# Mutations in a minibinder against an anti-sigma factor antagonist

The target was an anti-sigma factor antagonist from Spirochaetia: MDSISRNRKGDVDILTVKGNIQHTDSPVFEKELERTLEQGSRLIVLDLTAVQHICSSALGALISVKRRIRRHEGDVRIVTTAGDVLRVLQITLLDRVFLVFDNLDAAVHSYQVRGQGHETP

The starting design was a minibinder of 70 residues: MDFVSESIRVLGEIQEKIERHPNAPHHGLLKSVRADLVKRLRVMVAEEGTEADRAEFRRILRRIAEAAAQ

Backbone model:
Amino acid sequence: MDSISRNRKGDVDILTVKGNIQHTDSPVFEKELERTLEQGSRLIVLDLTAVQHICSSALGALISVKRRIRRHEGDVRIVTTAGDVLRVLQITLLDRVFLVFDNLDAAVHSYQVRGQGHETP
Amino acid sequence: MDFVSESIRVLGEIQEKIERHPNAPHHGLLKSVRADLVKRLRVMVAEEGTEADRAEFRRILRRIAEAAAQ
């Protein structure tokens, strides 16, 4: 995992990850997600478009973070395109747990739709 | 359906895929995700689960154990 960068667009915090998320990266990845919550973020977009691989323990970290953020009426929404990360989410059925978008603007805009915000089907 | 109940349902479906496709190329990935999801769900179910959630989680854990014994 090469970097996690942060940007904000309105009320939405965008975390952009570069490089693969290997098993050895999972503790740092989880810590950075938790730090984002501790700083008051509630509407998170996780941009994984520059990530070609994500390990299972990092997916577990996402589940834990989504559990915590929904207690504050927030969410974590994922951006990834066709490739291994999207395939992994589909194979593992985690695309039923997370809202997944193929572009950043769609994910950010999704937080502006009233009445659908913080609930997961 | 809430997040805990949906996560339990996903665990059950992961187990069905593991049993149905034992030679699939992503079998190791499914087992790894299963292990991490079980770990996370033990905490989630204990803290936030309904009695129905607990019963369903126990049923899936038994299914995992029985399949592993074969």
């Amino acid at each position: 995992m090469d970097s996690i960068s942060r940007n904000r667009k309105g009320d939405v915090d965008i975390l952009t990850v570069k490089g693969n998320i290997q098993h050895t990266d999972s503790p740092v990845f989880e810590k950075e997600l938790e730090r984002t919550l501790e700083q008051g973020s509630r509407l998170i977009v996780l941009d994984l478009t520059a990530v070609q691989h994500i390990c299972s323990s990092a997916l577990g970290a996402l589940i834990s973070v989504k559990r915590r953020i929904r207690r504050h009426e927030g969410d974590v929404r994922i951006v990834t395109t066709a490739g291994d990360v999207l395939r992994v989410l589909q194979i593992t059925l985690l695309d039923r747990v997370f809202l997944v978008f193929d572009n950043l603007d769609a994910a950010v805009h999704s937080y502006q739709v009233r009445g659908q915000g913080h609930e997961t089907p | 359906m809430d997040f805990v109940s949906e996560s339990i349902r996903v665990l059950g479906e992961i187990q069905e895929k593991i049993e149905r496709h034992p030679n699939a190329p992503h079998h190791g990935l499914l087992k790894s995700v299963r292990a991490d999801l079980v770990k996370r769900l033990r905490v989630m179910v204990a803290e936030e689960g309904t009695e129905a959630d607990r019963a369903e989680f126990r049923r899936i854990l038994r299914r995992i154990a029985e399949a592993a014994a074969q």

The site on the target was mostly helical. It included a largely nonpolar patch formed by V88, I91, T92, L93 and V97, a stretch of small residues (S56, S57, G60 and S64) beside I63, and a basic edge made of K66, R67, R70 and R71. Two binder helices covered it, the first presenting residues from F3 to K17 and the second from H26 to E48.

All structures and outcomes here were computed, not measured, with each effect judged by comparing predicted complexes. Each candidate was made from the best design so far and compared with it.

## L to F at position 29

Changing L to F at position 29, in the binder's second helix, left predicted binding about the same. The leucine had rested against target V88 and T92. The ring kept those neighbors and also reached target C55, S56 and L59. There appeared to be room for a larger nonpolar group but no reward for it, and leucine stayed.

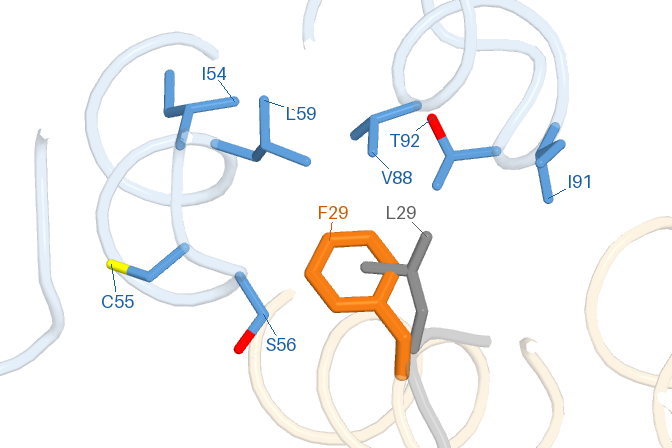
L to F at position 29 near target C55, S56, L59, V88 and T92, with the old side chain gray, the new one orange and target residues blue. Only one of the repeated predictions is pictured each time, with dashes for its possible hydrogen bonds; some don't hold up in repeat predictions, and the text doesn't count them.

## L to E at position 29

With L to E at position 29, predicted binding was weaker. The glutamate gave up the packing against target V88 and T92 and formed a salt bridge with target R87, while lying near the like charge of target D84. The ion pair probably could not repay the loss of nonpolar contact. The starting design was retained.

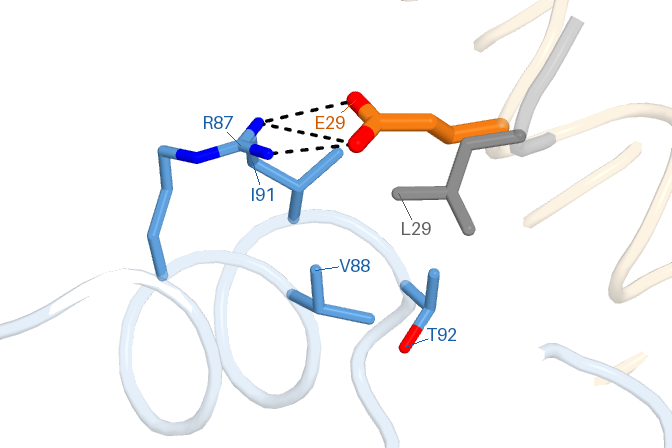
L to E at position 29, with target R87, V88, I91 and T92.

## D to E at position 36

The candidate with D to E at position 36, in the second helix, was predicted to bind far better. The aspartate had hydrogen-bonded to target S56 and the backbone of S57. Glutamate, longer by one methylene group, lay against both serines without those bonds, and binder L29 gained contact with target I91.

The extra length may have let the helix settle more comfortably, although the contacts alone did not explain so large a gain. This candidate became the best design so far.

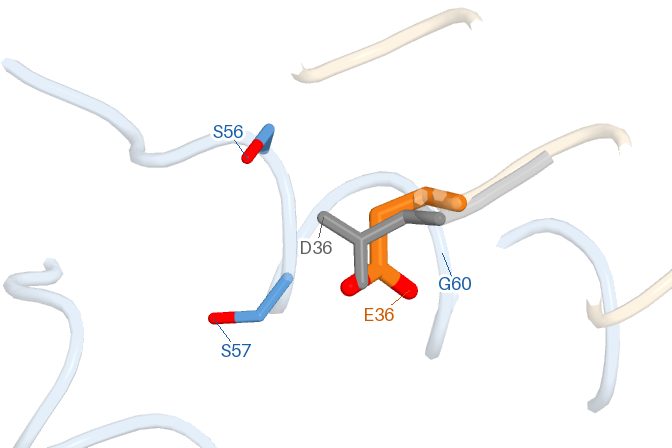
D to E at position 36, with target S56, S57 and G60.

## A to S at position 24 and R to A at position 34

Together, A to S at position 24 and R to A at position 34 were computed to be favorable. Position 24 lay in a binder loop and position 34 in the second helix, and neither held a steady contact with the target before or after. The contacts therefore offered no explanation, and neither mutation could be credited alone. Both were carried forward.

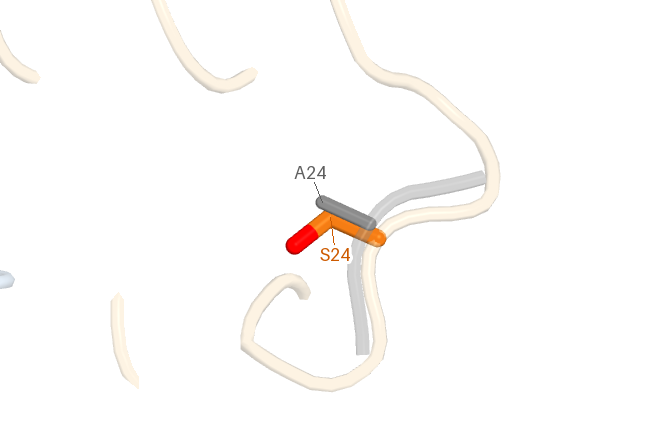
A to S at position 24, with no target residue near enough to be drawn.

## L to E at position 29 and E to P at position 51

Combining L to E at position 29 with E to P at position 51 gave a poorer predicted binder. Where leucine had fitted against target V88, I91 and T92, glutamate only grazed V88 and T92. Position 51, in the binder's third helix, had no steady target contact with either side chain. Proline can disturb a helix, but the earlier result for glutamate at 29 suggested that lost packing could suffice to explain the decline. Neither mutation was kept.

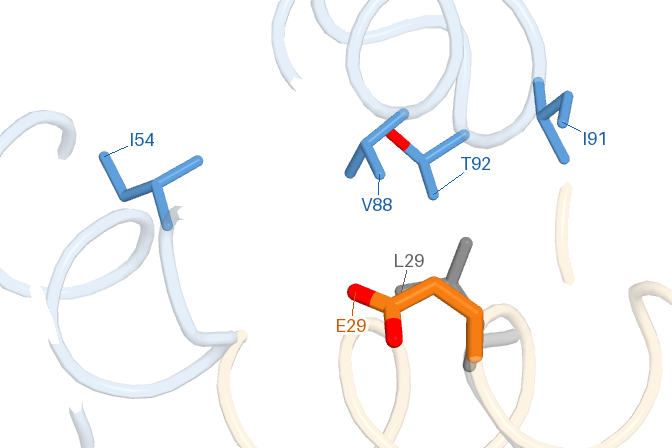
L to E at position 29, with target I54, V88, I91 and T92.

## M to R at position 44

Predicted binding was far weaker after M to R at position 44. The methionine, late in the second helix, had lain against target I63 and R67. Arginine still touched R67 but set a positive charge beside it. Binder E47 lost its salt bridge to that residue, binder E48 lost its packing against it, and binder F3 lost contact with target R70. Repulsion probably unsettled the contacts along the basic edge, and the mutation was dropped.

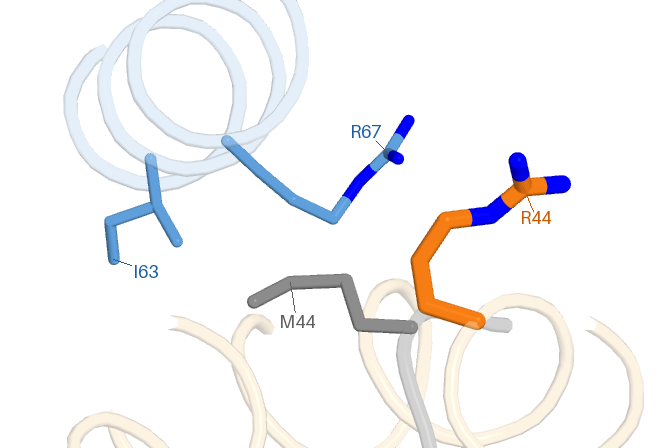
M to R at position 44, with target I63 and R67.

## E to D at position 13 and E to R at position 36

A candidate carrying E to D at position 13 and E to R at position 36 was expected to be a much weaker binder. In the first helix, the shorter D13 preserved the salt bridge with target R96 but no longer reached target L93. Binder R36 still touched target S56 and S57 and added a hydrogen bond to S56. The cost could have come from lost packing at 13, reversed charge at 36, or both. The two glutamates stayed.

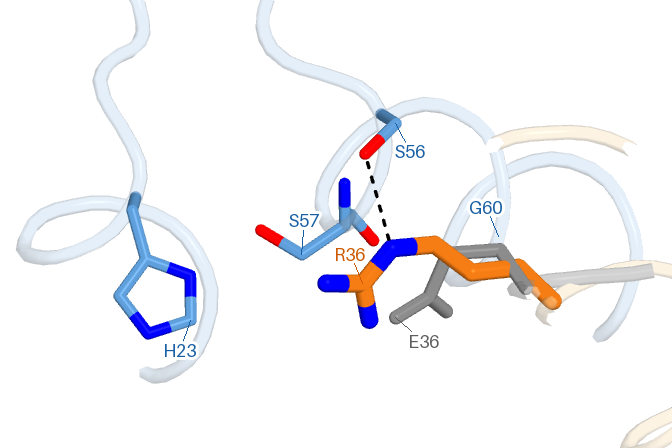
E to R at position 36, with target H23, S56, S57 and G60.

## R to L at position 40

The mutation R to L at position 40, in the second helix, was computed to be unfavorable. Arginine had formed a salt bridge with target E30 and hydrogen bonds with target S64 and the backbone of G60. Leucine could make none of these and leaned on target I63 and R67 instead. Binder F3, L29 and V33 also lost contacts, suggesting that the long polar side chain had helped position the binder. Arginine was retained.

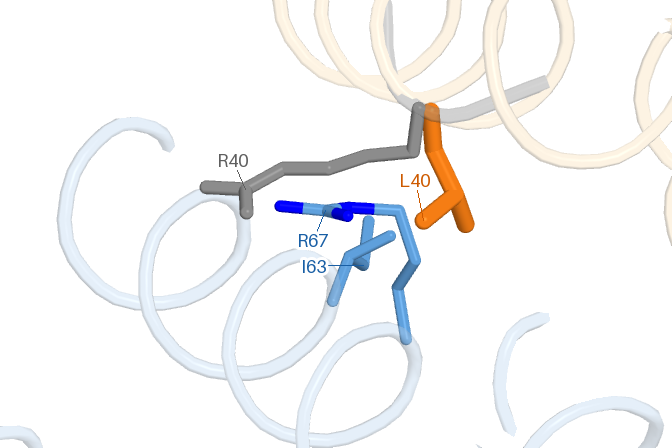
R to L at position 40, with target I63 and R67 and the old binder superimposed on the new pose.

## L to P at position 29

With L to P at position 29, the design was predicted to bind far worse. The leucine's packing against target V88, I91 and T92 shrank to a faint touch on T92. Proline also lacks the amide hydrogen used in helical hydrogen bonding, so a distorted second helix may have added to the loss. The candidate was set aside.

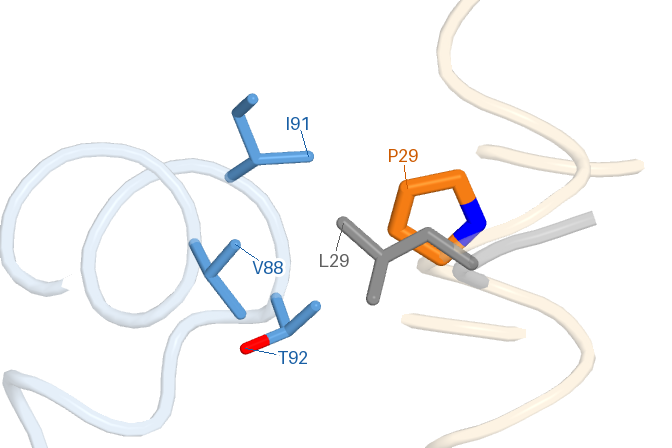
L to P at position 29, with target V88, I91 and T92.

## F to L at position 3 and R to K at position 40

Pairing F to L at position 3 with R to K at position 40 made little difference to predicted binding. In the first helix, F3 had spanned target I63, K66, R67, R70 and V97, whereas leucine reached only K66 and R67. Lysine kept the contact with target G60 and the hydrogen bond to S64, but lost the bonds to target E30 and the G60 backbone. A new hydrogen bond from the backbone of binder M1 to target R70 may have offered some compensation. The pair was not adopted.

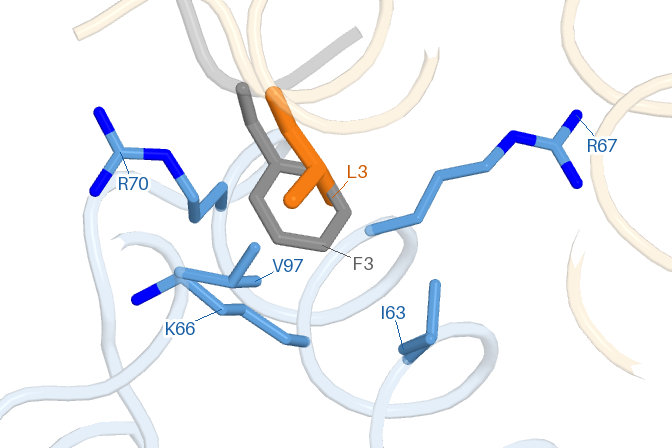
F to L at position 3, with target I63, K66, R67, R70 and V97.

## S to E at position 7

Changing S to E at position 7, in the first helix, produced a poorer predicted binder. Serine had only brushed target V97. Glutamate pressed against target I63 and V97, while binder F3 lost contact with both and binder V10 lost V97. A charged group seemed to have displaced nonpolar side chains better suited to that surface, and serine stayed.

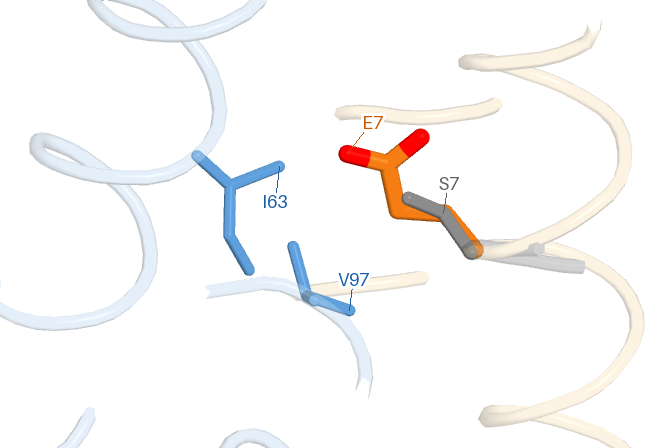
S to E at position 7, with target I63 and V97.

## R to K at position 40

On its own, R to K at position 40 was computed to be roughly neutral. Lysine lay against target G60 and I63 and kept the hydrogen bond to S64. The bonds to target E30 and the G60 backbone thus appeared dispensable when a long, positive side chain remained. The best design so far was unchanged.

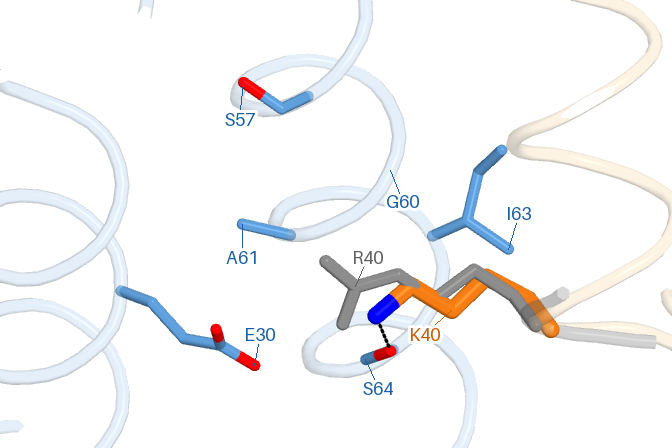
R to K at position 40, with target E30, G60, I63 and S64.

## E to T at position 36 and M to Q at position 44

The candidate with E to T at position 36 and M to Q at position 44 was predicted to bind much worse. Threonine touched target S56 but not S57, and glutamine touched target R67 but not I63. Target S56 also lost contact with binder V33 and gained a hydrogen bond with binder S32. Threonine is short and less suited to helices, and glutamine is more polar than methionine, so either could have been responsible. Both were discarded.

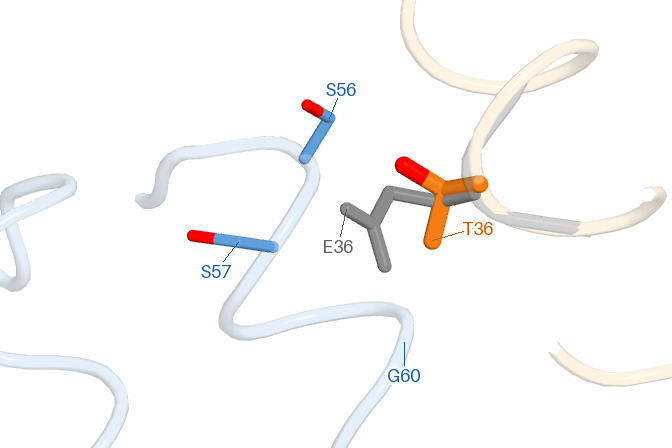
E to T at position 36, with target S56, S57 and G60.

## S to A at position 32

Predicted binding was essentially unchanged by S to A at position 32. Both side chains only skimmed target S56 from the second helix, so the hydroxyl group seemed to contribute little. The mutation was not carried forward.

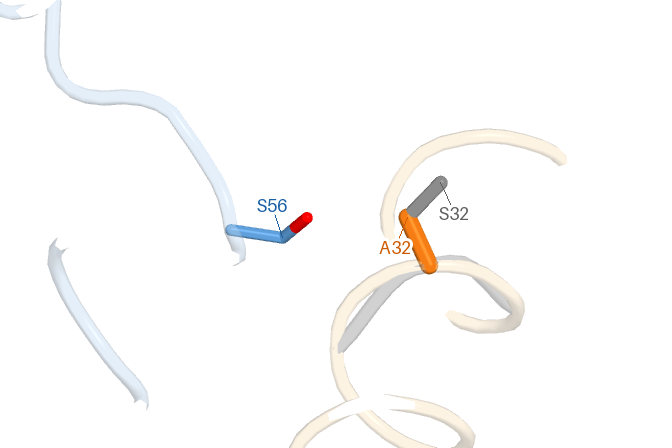
S to A at position 32, with target S56.

## V to D at position 43

After V to D at position 43, predicted binding was stronger. Valine and aspartate alike made only glancing contact with target R67 from the second helix. Elsewhere, binder E6 came against target R96, and binder R40 replaced M44 in touching target I63 while losing its hydrogen bond to the target G60 backbone.

These shifts gave no clear explanation, but an added negative charge near the basic edge may have helped through longer-range attraction. This candidate became the best design so far.

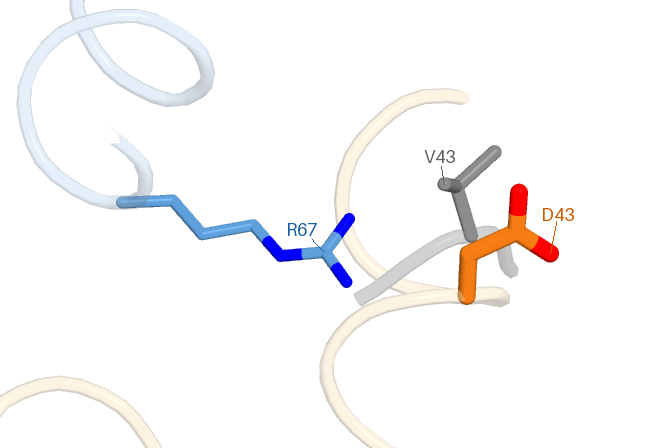
V to D at position 43, with target R67.

## R to Q at position 40

The design with R to Q at position 40 was expected to be a weaker binder. Glutamine rested against target I63 and S64 without the salt bridge to E30 or the hydrogen bond to S64, and binder F3, V33 and E48 lost packing contacts. Taken with the leucine and lysine results, this suggested that the position needed positive charge, the hydrogen bond to target S64, or both. Arginine stayed.

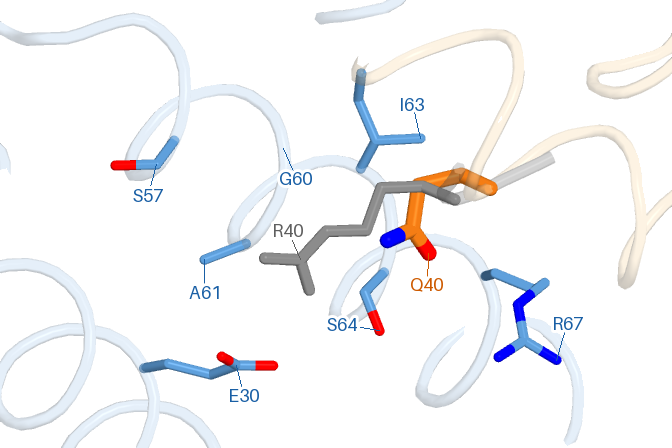
R to Q at position 40, with target E30, G60, I63, S64 and R67.

## The final design and what the target favored

The best design overall combined D to E at position 36, A to S at position 24, R to A at position 34 and V to D at position 43. It was predicted to bind far better than the start, and its interface was modeled with confidence.

Its sequence was: MDFVSESIRVLGEIQEKIERHPNSPHHGLLKSVAAELVKRLRDMVAEEGTEADRAEFRRILRRIAEAAAQ

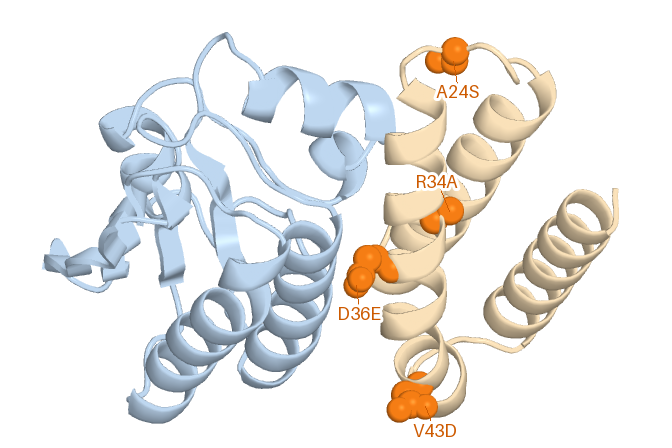
The final complex, with the target pale blue, the binder pale orange and the side chains that differ from the start as orange spheres.

The predictions favored a binder that covered the target's nonpolar surface with F3, V10, I14, L29, L30, V33 and L37. Position 29 accepted leucine or phenylalanine, while position 7 did better with small serine than with glutamate. Facing the target's small residues, they favored glutamate over aspartate at binder position 36, and arginine or lysine at 40. Along the basic edge, they favored methionine at 44 amid the acidic D43, E47 and E48. Binder E13 paired with target R96, though it, like many of these residues, was never varied alone.

The changes to avoid, by these predictions, were glutamate or proline at 29, glutamate at 7, leucine or glutamine at 40, and arginine at 44 beside target R67. Arginine and threonine at 36 were also suspect, although each appeared only alongside another mutation.